Edits to an antibody Fv against a cupin domain-containing protein

The target is a cupin domain-containing protein from Solirubrobacterales.

Target sequence: MHQPLSRSVVGPHDGEIITDRPGRTVRILVSGDEAITMTWSRFVEGEHGPDLHVHHEHTDAFYVVRGTMTYIFGTDDARRELTAGAGTVLVAPPDVPHSFWNAGPDEVVFLNIHTPDTNFAHYLRTRRDQIDWDGFDQFPPPPTGNRPGSDAIVVAPGAGEPGPDPATLVRYVGEDLVVTEEPDRLTISIPSSPGPDVVYLLNA

Starting heavy (HC) and light (LC) chains, each numbered sequentially: VH: QVQLQQSGAELMKPGASVKISCKATGYRFTLAPIAWVKQRPGHGLEWIGEIKPRSGATNYNEKFKGKATFTADTSSNTAYMQLSSLTSEDSAVYYCARGFKNIPRFKYWGQGTTLTVSS VL: DIQMTQTTSSLSASLGDRVTISCRASQDISLFLNWYQQKPDGTVKLLIYYASVLHSGVPSRFSGSGSGTDYSLTISNLEQEDIATYFCQQDLEPPVTFGGGTKLEIK

Predicted starting complex, target first:
Amino acid sequence: MHQPLSRSVVGPHDGEIITDRPGRTVRILVSGDEAITMTWSRFVEGEHGPDLHVHHEHTDAFYVVRGTMTYIFGTDDARRELTAGAGTVLVAPPDVPHSFWNAGPDEVVFLNIHTPDTNFAHYLRTRRDQIDWDGFDQFPPPPTGNRPGSDAIVVAPGAGEPGPDPATLVRYVGEDLVVTEEPDRLTISIPSSPGPDVVYLLNA
Amino acid sequence: QVQLQQSGAELMKPGASVKISCKATGYRFTLAPIAWVKQRPGHGLEWIGEIKPRSGATNYNEKFKGKATFTADTSSNTAYMQLSSLTSEDSAVYYCARGFKNIPRFKYWGQGTTLTVSS
Amino acid sequence: DIQMTQTTSSLSASLGDRVTISCRASQDISLFLNWYQQKPDGTVKLLIYYASVLHSGVPSRFSGSGSGTDYSLTISNLEQEDIATYFCQQDLEPPVTFGGGTKLEIK
Repeated sequence: MHQPLSRSVVGPHDGEIITDRPGRTVRILVSGDEAITMTWSRFVEGEHGPDLHVHHEHTDAFYVVRGTMTYIFGTDDARRELTAGAGTVLVAPPDVPHSFWNAGPDEVVFLNIHTPDTNFAHYLRTRRDQIDWDGFDQFPPPPTGNRPGSDAIVVAPGAGEPGPDPATLVRYVGEDLVVTEEPDRLTISIPSSPGPDVVYLLNA
Repeated sequence: QVQLQQSGAELMKPGASVKISCKATGYRFTLAPIAWVKQRPGHGLEWIGEIKPRSGATNYNEKFKGKATFTADTSSNTAYMQLSSLTSEDSAVYYCARGFKNIPRFKYWGQGTTLTVSS
Repeated sequence: DIQMTQTTSSLSASLGDRVTISCRASQDISLFLNWYQQKPDGTVKLLIYYASVLHSGVPSRFSGSGSGTDYSLTISNLEQEDIATYFCQQDLEPPVTFGGGTKLEIK
């Protein structure tokens, strides 16, 4: 008998607290799975993620739950800046530089999805606990460009293909990540990894 | 620990076929492709191709199409390479390797399987 | 196909030496270059990826540098265990291609 690996049904109040201060909340929603790590974050105006950086192994994906986030993708000739409102899906494949911040005025809430896991939960825990550790897949970008043939993918709110069910919208399909959306939930699937999907409850 | 364990050395006659195995342990086998690499003295290392274990999808170097066939058995976490119509040019050491998920940066290698083709 | 060339096929050096191994690509590979060590027993390990990033567990006496078409692997303070053949490899596009290797021997 083959039992599938347990994946999570999670909502906006779940998860392990990493940071919780007036301007910034970060919680781990999914960890302990070699295929995926997922976090929930709230940034007020002026809060930002890491400086421009690149990942060499994992895909870095985002879903904006509410508010608006500013993103930079690429460097030099490949550089682009954009704003992403609620319902936007953003995907940075390996070797595509990116950074993000909240230009305000309202707070932003977003999900961050990594596939595969490259020790992101451990990284967050060591930073919370002020332990030196540098094994996370995050590096300074080169001064020029993306990996040729790779670019960030941005899926505007409401964009996607109809799913097999009438309520389902297929927001993103990649080799390592599929994102589908229904009115009350977001479903994240990892095609290379058997097991149940991760479900985020949009209205909980 | 991630480990790729290959089957043992093979001595074959010209015209035969051989199947080399690569058993994966220490990680979820379907998570990343398995690549195959040939090493013959004087020819360095040659990428033969790769297989994605869950879908069975393959990508072969054109140079090896018709020579190599990849399969994977997810129930035993084992990848296989079959080499057909053997000639002396197939005498080599063959490696399986696993890269980063979708990037062929090979951080794990099997121990190698020596194939000798002689009459 | 992208051709990878290591013009030095064999190199002799003394313990404690600083050794540099070169690799040239037939076109700009934009830092998408990896280095491997193959020991005499056939064991292969990843040393460096993305031209200069040291793989976990690799001694800090190994370093990589270069850009465009020209790349180098440097071993400072050579040790007996560094006797091996070193291969560069591009991962910019398939087919994945390797340099011909540079065999490092102790005088």

All structures and changes in binding described here are computed predictions, not experimental observations.

The first variant, LC Y49R/Y50F, replaces two tyrosines that lie against target His56, with LC Tyr50 also reaching target Pro142. It is a far poorer predicted binder than the starting parent. The model finds no reliable placement for it. Putting a charge in place of the ring at LC 49 may be the larger disturbance, but the edits are not separated.

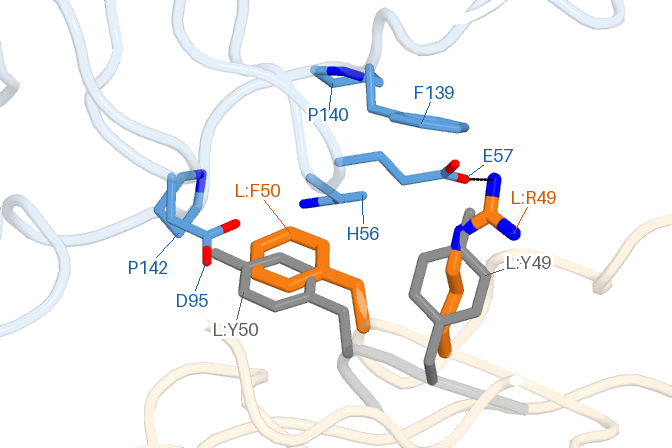
LC Y49R/Y50F near target His56 and Pro142, with old side chains gray, new ones orange and target residues blue. Only one of the repeated predictions is pictured each time, with dashes for its possible hydrogen bonds; a bond that most other predictions lack is treated as absent in the text.

In HC I103Y/LC L31K, the original isoleucine rests against target Pro94 and Arg147, while the leucine only grazes target Pro142. The result is a much poorer predicted binder. Its position on the target is uncertain, so crowding by the larger tyrosine is only one possible cause.

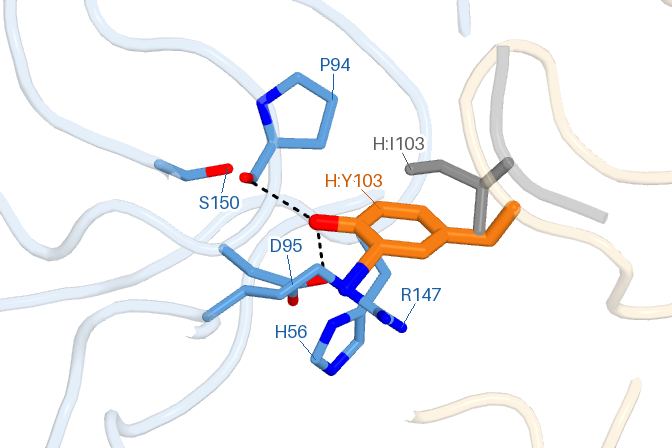
HC I103Y with target Pro94, Asp95 and Arg147.

HC R105E/LC V53I changes an arginine that forms a salt bridge with target Asp95, hydrogen bonds to the target His56 backbone and sits near the like charge of target Arg147. The valine contacts target Phe139. This variant is also a far poorer predicted binder, with no dependable binding geometry. Repulsion between the new glutamate and target Asp95 seems likelier to matter than the conservative LC edit.

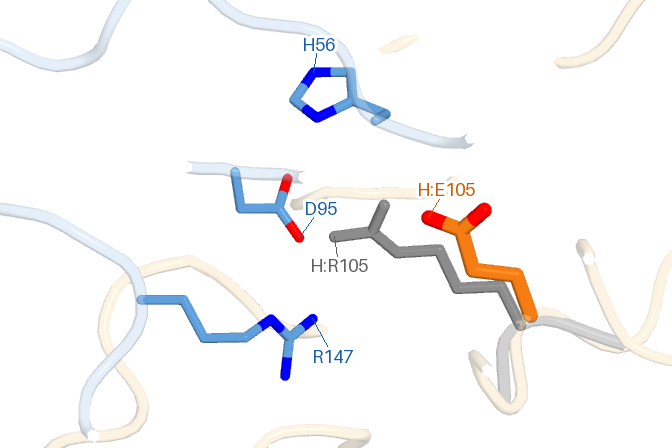
HC R105E, overlaid on the parent's pose, with target His56, Asp95 and Arg147.

HC R54Y replaces an arginine that hydrogen bonds to the backbone of target Pro191 and Ser193 and lies along target Pro191, Ser192 and Pro194. The variant is a better predicted binder and becomes the parent. The tyrosine retains contact with target Pro191 and Ser192 and hydrogen bonds to target Glu175, while HC Lys101 gains a bond to the target Asp176 backbone. A rigid ring probably suits this proline-rich loop better than a flexible, charged chain.

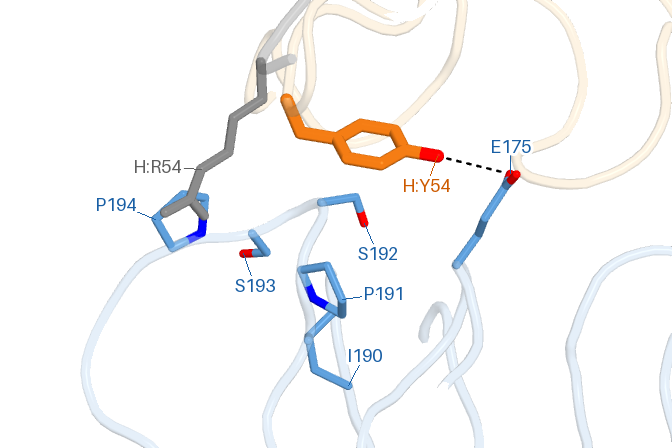
HC R54Y with target Glu175, Pro191, Ser192 and Pro194.

HC Y54R/K101L reverses that edit and replaces a lysine that touches target Pro116 and hydrogen bonds to target Thr115, Ser192 and the Asp176 backbone. A far poorer predicted binder results. The arginine contacts only target Pro191, the leucine settles against target Glu57, His58, Pro94 and Pro116, and HC Leu31 leaves target Glu34 and Ala35. Besides the loss of the ring, the likely cost is that leucine cannot supply the lysine's hydrogen bonds.

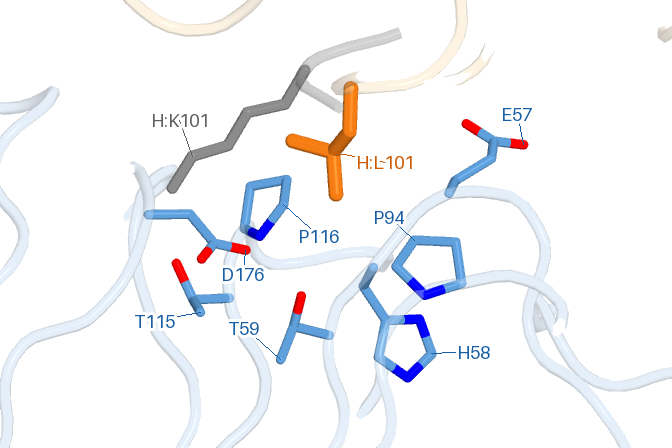
HC K101L with target Glu57, Pro94, Thr115, Pro116 and Asp176.

HC K101W/R105P alters the same lysine along with the arginine paired with target Asp95. The combination is a much poorer predicted binder, and the model cannot place it with confidence. Two charged anchors disappear together, and tryptophan's bulk or proline's backbone constraint could also distort CDR-H3.

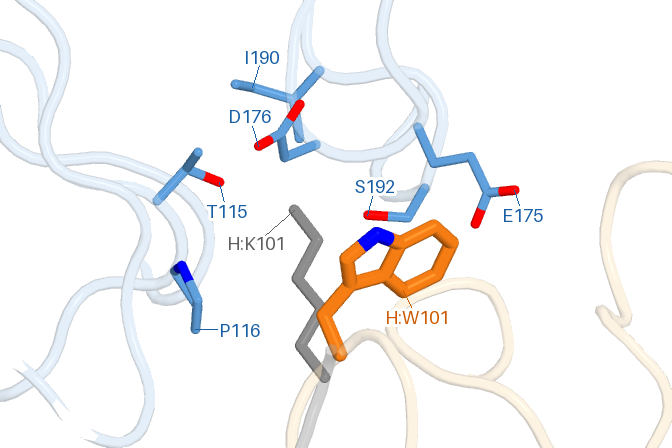
HC K101W, overlaid on the parent's pose, with target Thr115, Pro116, Asp176 and Ser192.

HC K101R/LC Y50L again edits the lysine bonded to target Thr115, Ser192 and Asp176, now with the tyrosine against target His56 and Pro142. It is a far poorer predicted binder than the parent. The arginine touches target Pro116 and Asp176 but makes none of the lysine's hydrogen bonds, and the leucine merely brushes target His56 and Asp95. Positive charge alone appears insufficient to preserve the bonds at HC 101, although losing the LC ring may contribute to the decline.

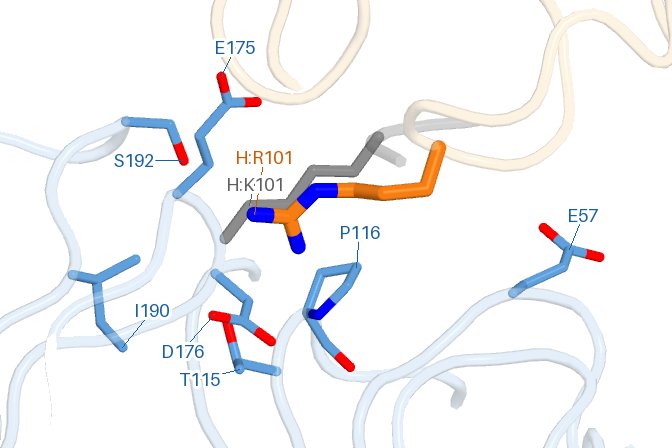
HC K101R with target Thr115, Pro116, Asp176 and Ser192.

HC T30Q/R105K replaces a threonine hydrogen bonded to the target Ser192 backbone and the arginine that engages target His56 and Asp95. This pair gives a poorer predicted binder. The glutamine touches target Ser192 without bonding, and the new lysine loses both favorable interactions while remaining near target Arg147. HC Lys101 also loses its bonds to target Thr115 and Asp176. Arginine's broad guanidinium group may span partners that lysine cannot, though either edit could be responsible.

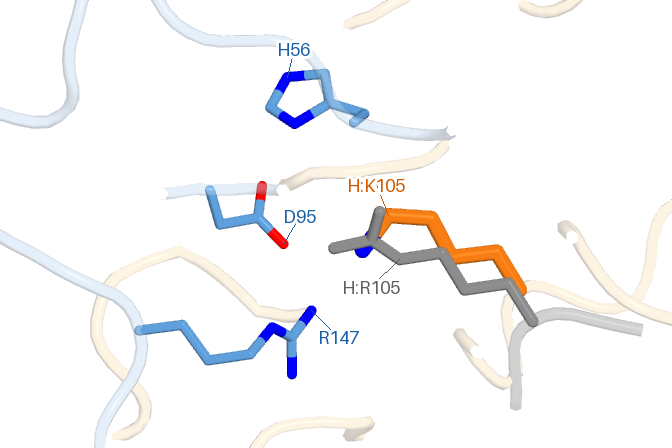
HC R105K with target His56, Asp95 and Arg147.

In HC N102R/LC Y50F, the original asparagine contacts target Pro94, and the tyrosine contacts target His56 and Pro142. The variant is a better predicted binder, and both edits pass into the new parent. The arginine keeps target Pro94 and adds a salt bridge to target Asp176, the likeliest source of the gain. Phenylalanine preserves the tyrosine's contacts, which points to LC Y49R as the problem in the first variant. HC Tyr54 loses its bond to target Glu175, so that bond appears dispensable.

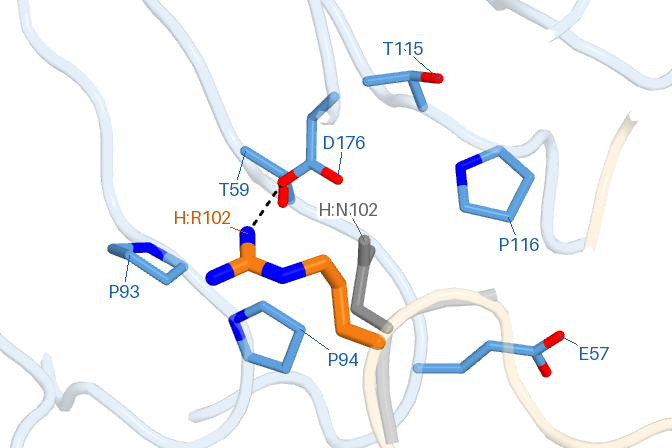
HC N102R with target Pro94, Thr115 and Asp176.

HC T30P/LC S30D changes the threonine bonded to the target Ser192 backbone and a serine that now touches target Thr144. The outcome is a much poorer predicted binder. The aspartate gains a hydrogen bond to target Thr144, but the proline hardly reaches target Ser192, and HC Arg28 loses its packing against target Ser193. Both substitutions tried at HC 30 remove the same backbone bond, suggesting that it matters, though neither is tested alone.

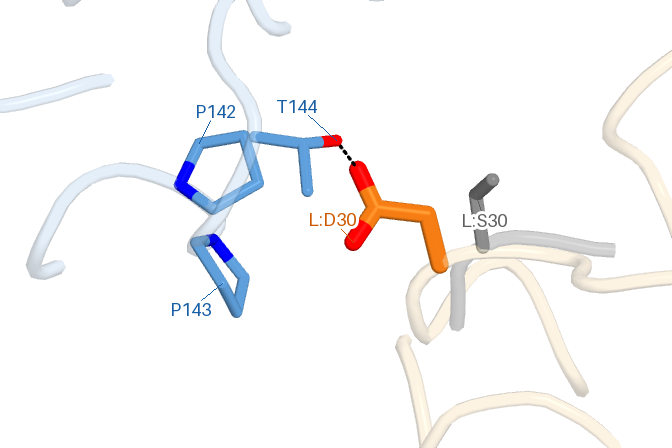
LC S30D with target Pro142, Pro143 and Thr144.

HC R28K replaces an arginine that lies against target Glu34 and Ser193, bonding to the former through its own backbone and also to the latter. The variant is an essentially unchanged predicted binder, and the parent is retained. Lysine keeps both hydrogen bonds, which probably explains the tolerance, although it no longer packs against target Glu34 and sits near the positive target Arg7.

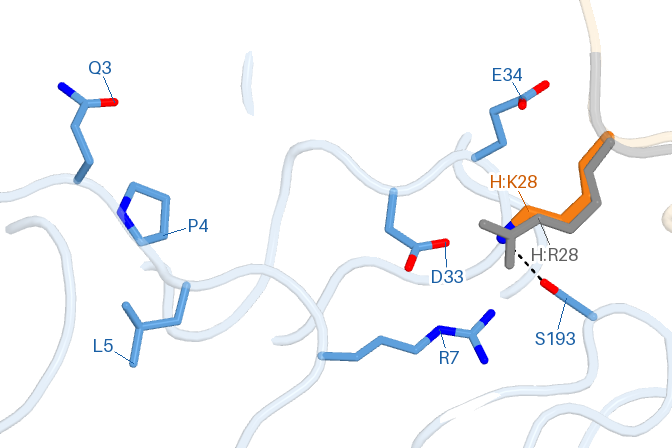
HC R28K with target Arg7, Glu34 and Ser193.

LC D91K edits an aspartate that holds target Arg147 through a salt bridge and a backbone hydrogen bond. This single edit yields a far poorer predicted binder, for which no reliable complex emerges. Reversing the charge presumably turns an attraction to target Arg147 into repulsion.

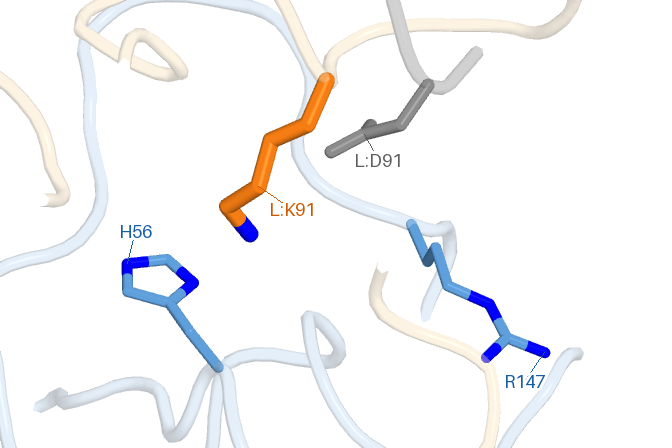
LC D91K with target His56 and Arg147.

HC I103T/LC L92I replaces an isoleucine against target Arg147 and a leucine that touches target Pro148 and bonds to target Arg147 through its backbone. The variant is a better predicted binder and takes over as the parent. The threonine still contacts target Arg147, the new isoleucine keeps only target Pro148, and HC Arg28 gains a bond to the target Pro194 backbone. These contacts do not clearly explain the gain, though a small polar residue may suit the charged surroundings of HC 103.

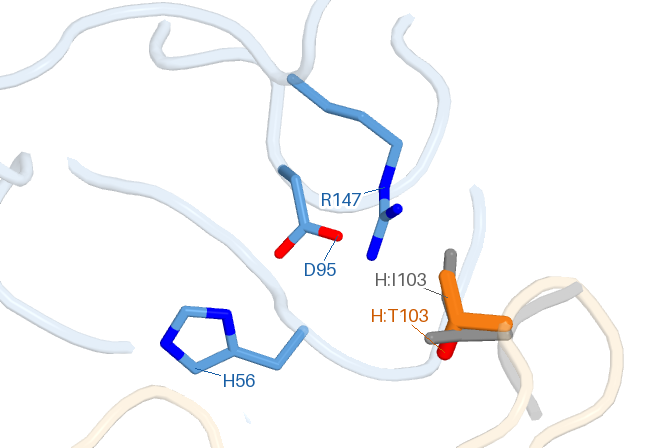
HC I103T with target His56, Asp95 and Arg147.

HC R102N/LC L31G removes an arginine that now contacts target Pro94 and forms salt bridges with both target Glu175 and Asp176, plus a leucine resting on target Pro143 and Thr144. It is a poorer predicted binder. The asparagine retains only target Pro94, and the glycine makes no lasting contact. This fits a benefit from positive charge at HC 102, although the lost LC packing may share the cost.

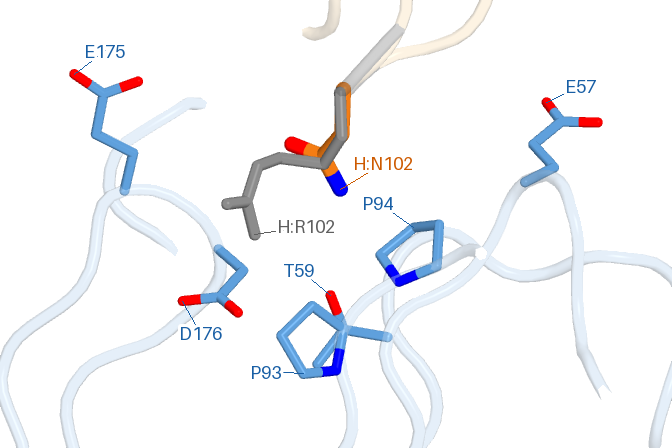
HC R102N with target Pro94, Glu175 and Asp176.

HC Y27S/L31H changes a tyrosine that only skims target Glu34 and a leucine seated against target Glu34 and Ala35. The variant is a far poorer predicted binder, and its placement is unresolved. Histidine may fit the leucine's site badly, or the tyrosine may be needed to support the shape of CDR-H1.

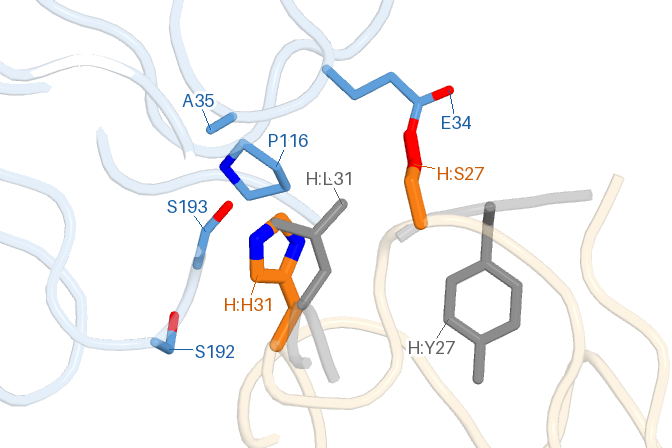
HC Y27S/L31H with target Glu34, Ala35 and Ser192.

The best design overall carries HC R54Y/N102R/I103T and LC Y50F/L92I. It is a far better predicted binder than the starting Fv, and its interface is modelled with confidence.

Final sequences: VH: QVQLQQSGAELMKPGASVKISCKATGYRFTLAPIAWVKQRPGHGLEWIGEIKPYSGATNYNEKFKGKATFTADTSSNTAYMQLSSLTSEDSAVYYCARGFKRTPRFKYWGQGTTLTVSS VL: DIQMTQTTSSLSASLGDRVTISCRASQDISLFLNWYQQKPDGTVKLLIYFASVLHSGVPSRFSGSGSGTDYSLTISNLEQEDIATYFCQQDIEPPVTFGGGTKLEIK

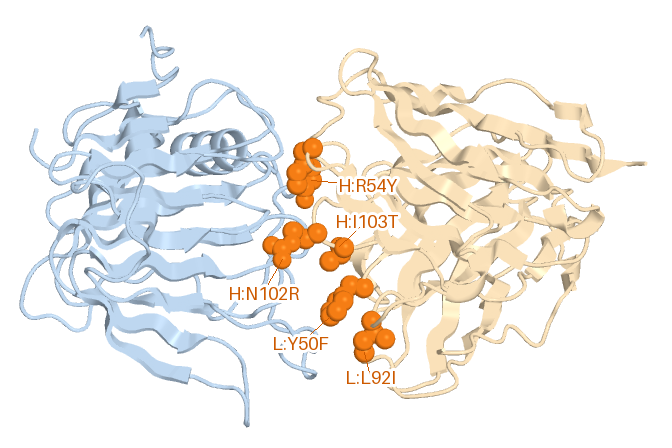
The whole final complex, with the target pale blue, the binder pale orange and side chains that differ from the start as orange spheres.

Against this target, the predictions favor a CDR-H3 with specific basic side chains: HC Lys101 bonding to target Thr115, Ser192 and Asp176, HC Arg102 facing target Glu175 and Asp176, and HC Arg105 linking target His56 and Asp95. Target Arg147 calls for an acid at LC 91, with a compact neighbor such as HC Thr103. HC Lys52 and Lys107 add salt bridges to target Glu175 and Glu57, and HC Phe100 covers target His56 and Glu57, but these positions are untested.

The predictions also favor aromatic rings at HC 54, against target Pro191 and Ser192, and at LC 49 and 50, around target His56. Aliphatic side chains at HC 31, LC 31 and LC 92 supply packing, HC Thr30 bonds to the target Ser192 backbone, and HC 28 accepts arginine or lysine. The changes to avoid are charge reversal at salt bridges, loss of these rings, bulk at HC 101 or 103, and even lysine–arginine swaps at HC 101 or 105. Only the preferences at HC 28, HC 54 and LC 91 rest on single edits; the others are inferred from paired edits and modelled contacts.